Designing a minibinder against a PadR family regulator

The target is a PadR family transcriptional regulator from Actinophytocola sp., possibly a single domain of the full protein. The binder is a 65-residue miniprotein with three helices.

Target sequence: METSQLLKGVLDLAVLAVLRDEDGYGYDVLRRLRQAGLEEVGDASVYGTLRRLFNAGALTSYVVPSEEGPHRKYYGLNDTGRQRLAESGKTWRAFADTMDSLLGAAA

Starting binder: GLTPSEKRRIVYESKKLSREAMEKGISESELYKLYKKVKKENKGKFTEETADKYFEAVRKLIERR

Modelled complex:
Amino acid sequence: METSQLLKGVLDLAVLAVLRDEDGYGYDVLRRLRQAGLEEVGDASVYGTLRRLFNAGALTSYVVPSEEGPHRKYYGLNDTGRQRLAESGKTWRAFADTMDSLLGAAA
Amino acid sequence: GLTPSEKRRIVYESKKLSREAMEKGISESELYKLYKKVKKENKGKFTEETADKYFEAVRKLIERR
Repeated sequence: METSQLLKGVLDLAVLAVLRDEDGYGYDVLRRLRQAGLEEVGDASVYGTLRRLFNAGALTSYVVPSEEGPHRKYYGLNDTGRQRLAESGKTWRAFADTMDSLLGAAA
Repeated sequence: GLTPSEKRRIVYESKKLSREAMEKGISESELYKLYKKVKKENKGKFTEETADKYFEAVRKLIERR
């Protein structure tokens, strides 16, 4: 099973986790996801996720002057986003623990 | 180009002023239009001076609101 198939279920969580560490613009978020090992994540998926989370009220955004081309739209977590990350993180942890139990018996 | 320290300052100021603008009812769209105007008036070039001119323009907008 490809990592990209696993990611389809948890992309919101991954993007929230990246933004918890540091605010970022779309390409920066994509780069950080790939550097974390999610190498098959695509531009459209990340930009769509950012838009969805912003529209759901989980993100703030702001304009930052840029050395090159258009200015950049940075995103950060607001309190709702931090709460969503915490809640989704707990759900993921419980799921991962269950999967580890089912899979992990070198017993 | 800009040093890492100058880039960090620009991001920090942008975030701070955006928050203050939002508290005054200034939309992201208004800030975007203001940035485009300031950049055009500076021959489309981005420098720390251009960023500071943008920040000053935002501060004046906040003051008028």

The site consists of two target strands, S61 to V64 and K73 to Y74, the loop between them from P65 to H71, and D23 on a separate loop. All structures and binding effects here are model predictions, and experiments might show otherwise. Each trial makes one swap in the template, meaning the best design so far.

1. F55T changes a residue in binder helix 3 that only grazes target P65. The variant is predicted to bind worse, and the starting design remains the template. No reliable pose emerges. With so little target contact to lose, the phenylalanine may matter mainly for the binder's own core, which a small polar threonine would fill poorly.

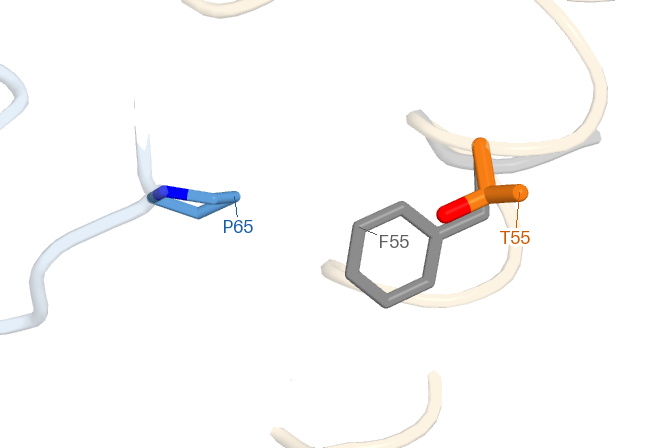
F55T beside target P65, with the old side chain in gray, the new one in orange and the target in blue. Dashes in these pictures mark polar contacts in a single prediction; a bond that most other predictions lack is treated as absent in the text.

2. K7R exchanges one positive side chain for another in helix 1, where the lysine forms a salt bridge with target E67. The swap is predicted to be neutral and is not kept. Arginine makes the same bridge, so either side chain seems able to supply the charge.

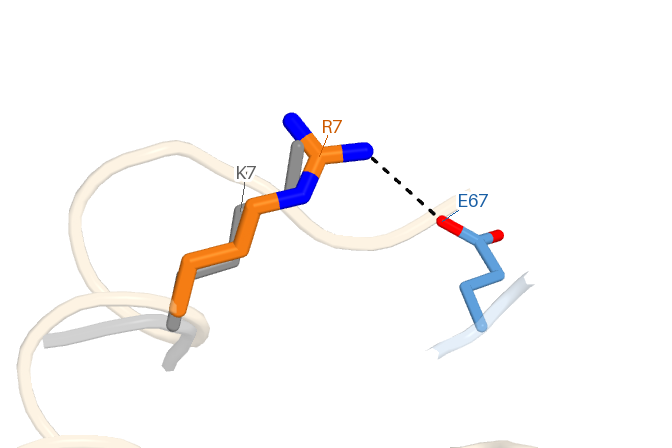
K7R next to target E67.

3. S14Y puts an aromatic ring in place of a helix 1 serine that rests against target V64. This is expected to be a weaker binder, so serine stays. The complex has no dependable pose, plausibly because tyrosine is too large for the gap between helix and strand.

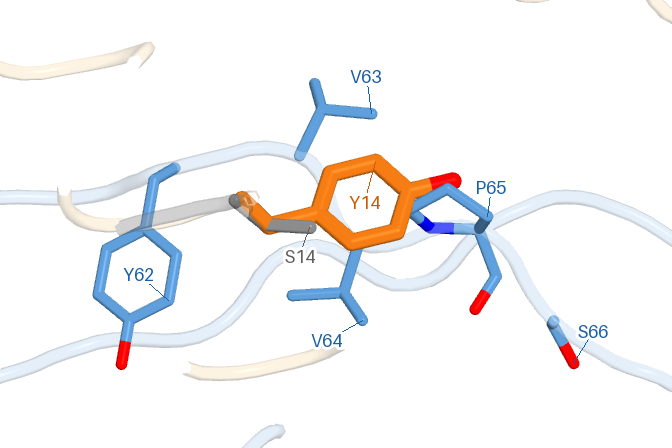
S14Y laid onto the template's pose, with target Y62 to S66.

4. L2Q alters the loop at the binder's N-terminus, where leucine touches target E67 and hydrogen bonds to it through the backbone. Predicted binding is essentially unchanged, and the template stands. Glutamine keeps both interactions, which suggests that neither needs a hydrophobic side chain.

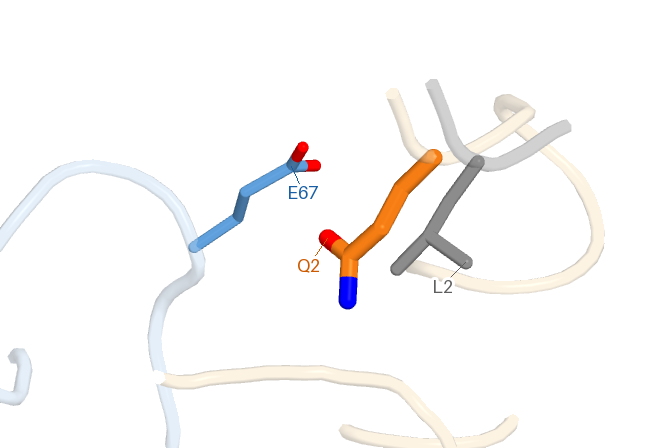
L2Q alongside target E67.

5. S18N lengthens a polar residue in helix 1 that lies against target Y62. The design is predicted to bind better and becomes the template. Asparagine still touches Y62 and adds a hydrogen bond to the backbone of target V63, against which binder L31 now packs. An exposed strand edge offers unpaired backbone groups, and the amide probably reaches them where serine falls short.

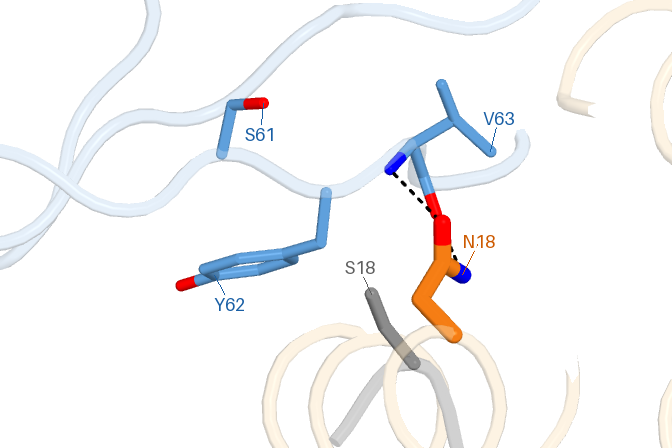
S18N with target S61, Y62 and V63.

6. L31V shortens the helix 2 leucine that has just come to rest on target V63. The swap is predicted to be strongly deleterious and is dropped. Valine has no lasting target contact, and binder N18 and Y35 lose their hydrogen bonds to the backbone of target V63 and S66. Binder L2 regains its contacts with target E67, which had lapsed in the template. The shorter side chain may leave a gap that unsettles the whole fit.

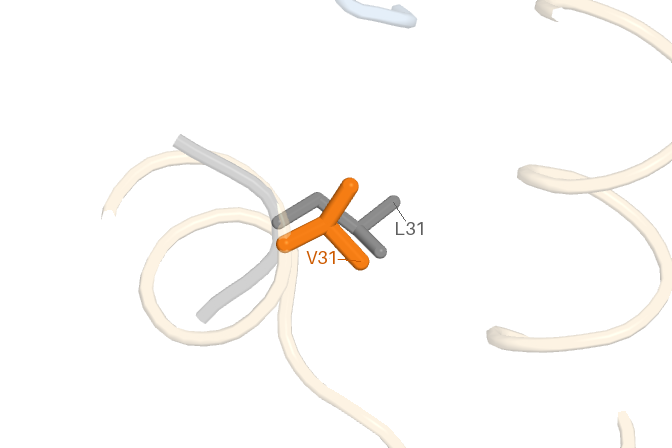
L31V with the old binder laid onto the new pose and no target residue near enough to draw.

7. K15R replaces a helix 1 lysine that pairs with target D23 and lies on target Y62. The variant is predicted to bind far worse, so lysine is retained. Arginine keeps both interactions, while binder L31 leaves target V63 and binder L2 bonds to target E67. These contacts do not explain so large an effect, though the broader guanidinium group may fit less well here.

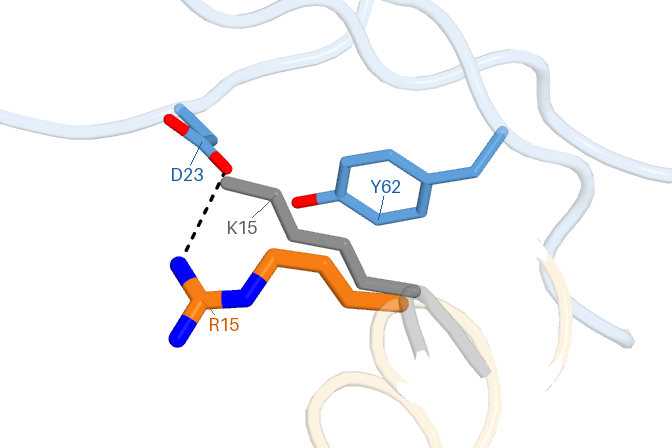
K15R with target D23 and Y62.

8. S14W returns to the binder serine facing target V64, this time with tryptophan. A much weaker binder is expected, and the swap is discarded. As with tyrosine, no trustworthy pose is found. Both results point to a close approach that leaves no room for a bulky ring.

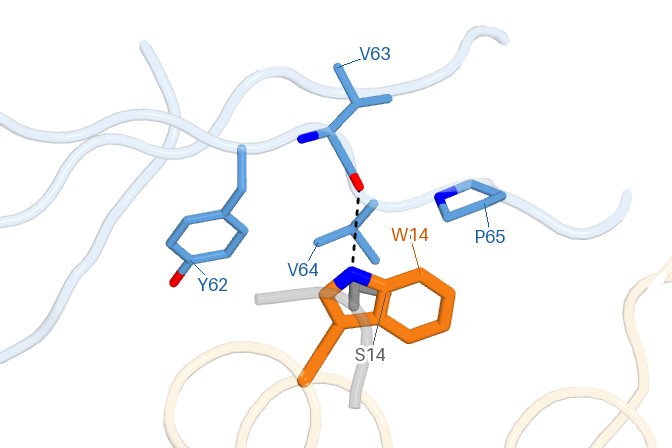
S14W with target Y62 to P65.

9. L31M offers a longer, flexible side chain in place of the binder leucine touching target V63. It is predicted to bind worse, leaving the template as it is. Methionine makes no stable target contact and binder N18 loses its bond to V63, although binder L2 and K7 engage target E67. Since both a shorter and a longer residue fall behind, shape probably matters as well as reach.

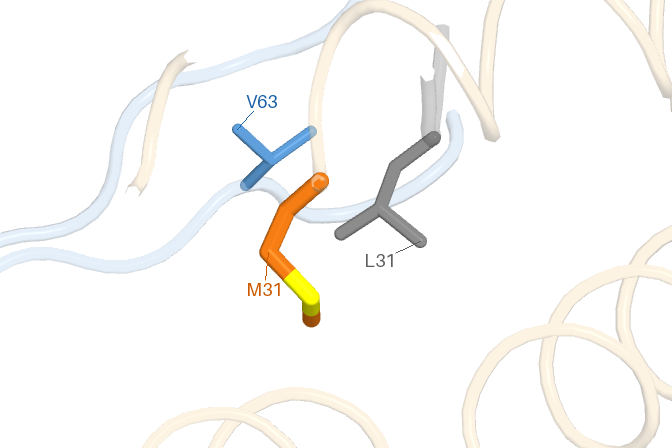
L31M near target V63.

10. E28Y removes a helix 2 glutamate that touches target V63 and forms a salt bridge with target K73. The change is predicted to be deleterious and is not adopted. Tyrosine lies against target S61, Y62, V63 and K73 and hydrogen bonds to H71, while binder L2 and S14 also gain interactions. However, the salt bridge goes, along with the L31 packing and the hydrogen bonds from binder N18 and Y35 to the target backbone. The ring's wider footprint apparently cannot repay those losses.

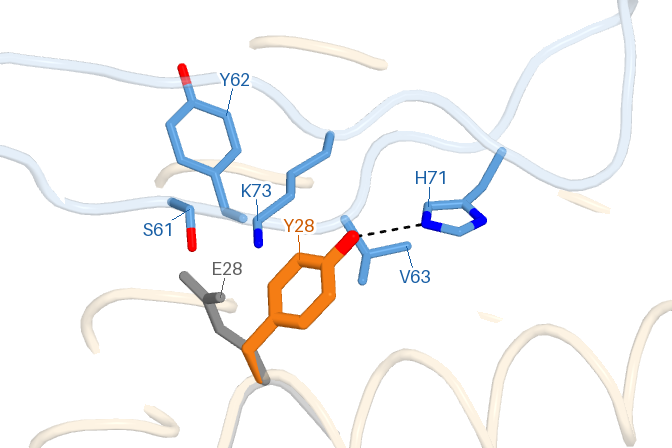
E28Y with target S61, Y62, V63, H71 and K73, the old binder laid onto the new pose.

11. L31I replaces the binder leucine on target V63 with its isomer. The result is expected to be a weaker binder, and leucine stays. Isoleucine also fails to hold the target, and binder N18 again loses its bond to V63 as binder L2 returns to target E67. Size and hydrophobicity are nearly unchanged, so leucine's particular shape seems to be what valine, methionine and isoleucine all lack.

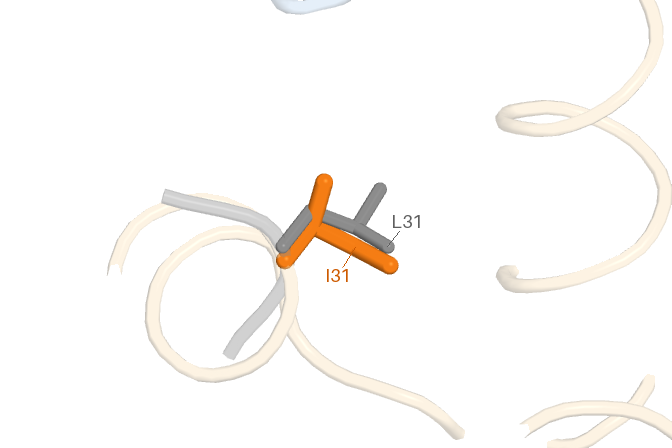
L31I with the old binder laid onto the new pose and no target residue within drawing range.

12. F46L changes a binder loop residue that sits against target P65, S66 and E67. The swap is predicted to be beneficial and joins S18N in the template. Leucine covers the same residues, and binder L2 recovers its packing and backbone hydrogen bond with E67. Those L2 contacts also appear in poorer variants, so a likelier reason is that the smaller side chain lets the target loop settle more comfortably.

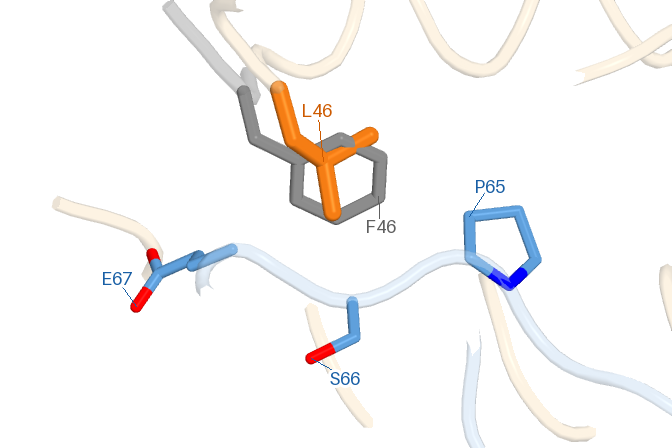
F46L with target P65, S66 and E67.

13. Y32L takes away a helix 2 ring that leans on target H71. This design is predicted to bind worse and is set aside. Leucine still touches H71, and binder Y35 gains a hydrogen bond to the backbone of target P70, but binder L31 loses target V63. The flat tyrosine may support the target loop better than a branched side chain does.

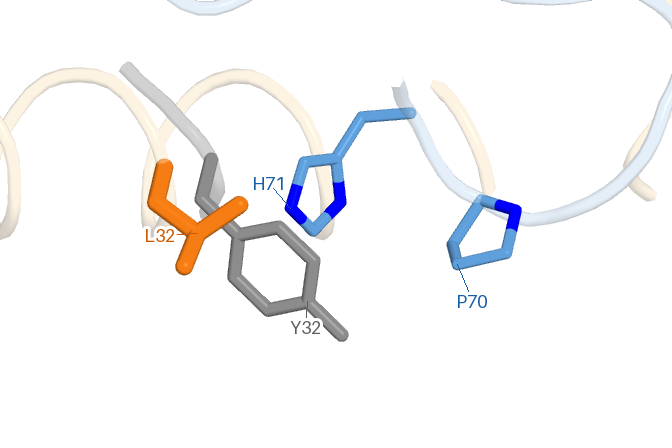
Y32L beside target P70 and H71.

14. L2Y brings a ring to the binder's N-terminal loop, where leucine touches and backbone-bonds to target E67. A far weaker binder is expected, and the template is unchanged. Tyrosine preserves both interactions, but others shift. Binder N18 moves its hydrogen bond from the backbone of target V63 to that of S61. Binder E28 and L31 lose target S61 and V63 respectively, while binder V11 and A51 gain target Y62 and P65. Given that glutamine was tolerated, the ring's bulk may be nudging the binder out of place.

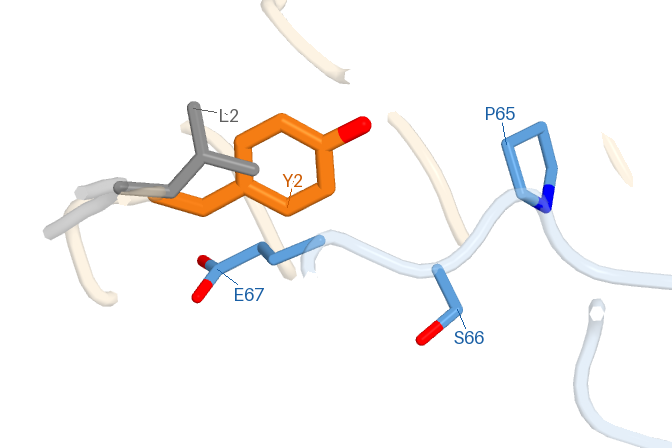
L2Y with target P65, S66 and E67.

15. A21I enlarges a helix 1 alanine that has no consistent contact with the target. The variant is predicted to bind better and becomes the template. Isoleucine stays clear of the target too, so it may act by firming up the binder's own packing. Binder V11 gains target Y62, binder Y32 gains target G69, and binder N18 switches its bond from the V63 backbone to S61. Binder L2 stops packing on target E67, and binder E28 loses its bond to S61. Several of these shifts also accompany L2Y, so they cannot alone explain the gain.

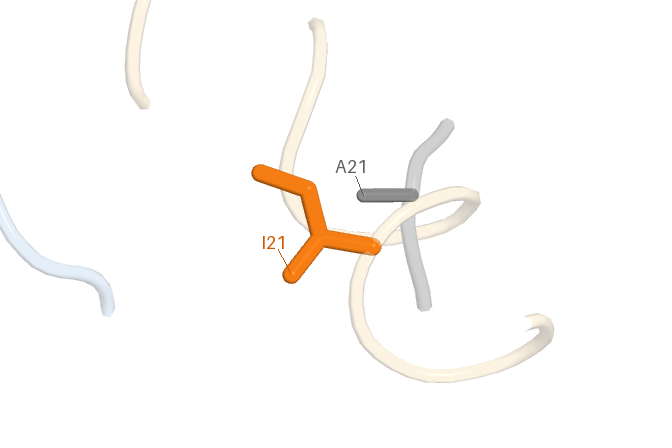
A21I, with no target residue close enough to draw.

16. Y54W changes a helix 3 tyrosine that packs against target P65 and, in this template, hydrogen bonds to target H71. The swap is predicted to be deleterious, so tyrosine stays. Tryptophan keeps P65 but not the H71 bond, which probably needs the tyrosine hydroxyl. Binder Y32 leaves target G69 and binder K39 loses the backbone of target E67, while binder L2 and K7 pick up E67 and binder L31 touches target V63.

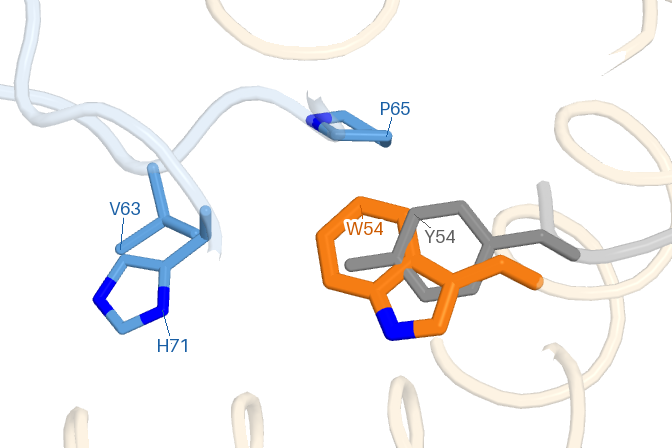
Y54W with target V63, P65 and H71.

The best design overall carries S18N, F46L and A21I. It is predicted to bind far better than the start, and its modelled interface is confident.

Final binder: GLTPSEKRRIVYESKKLNREIMEKGISESELYKLYKKVKKENKGKLTEETADKYFEAVRKLIERR

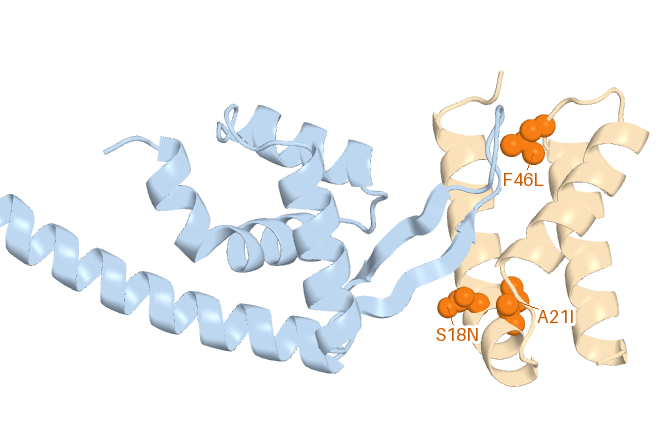
The final complex, with the target in pale blue, the binder in pale orange and the side chains that differ from the start as orange spheres.

The predictions favor a binder that surrounds target P65 with hydrophobic side chains, here I10, Y35, L46 and Y54, with leucine preferred over phenylalanine at 46. Along the same target loop, binder Y54 hydrogen bonds to H71, Y32 covers G69 and P70, and Y35 and K39 bond to the backbone of S66 and E67.

Against the strands, they favor a small residue at binder position 14 facing target V64, an asparagine at 18 to reach the backbone, and V11 resting on target Y62 and Y74. Charges are matched by binder K15 opposite target D23 and binder E28 opposite target K73. Binder L31, F55 and I21 are favored despite little or no steady target contact in the final design, perhaps because they support the fold.

The predictions argue against aromatic rings at binder positions 2, 14 and 28, arginine at 15, leucine at 32, tryptophan at 54, threonine at 55, and even close relatives of leucine at 31. On this target, a close fit appears to count for more than added bulk.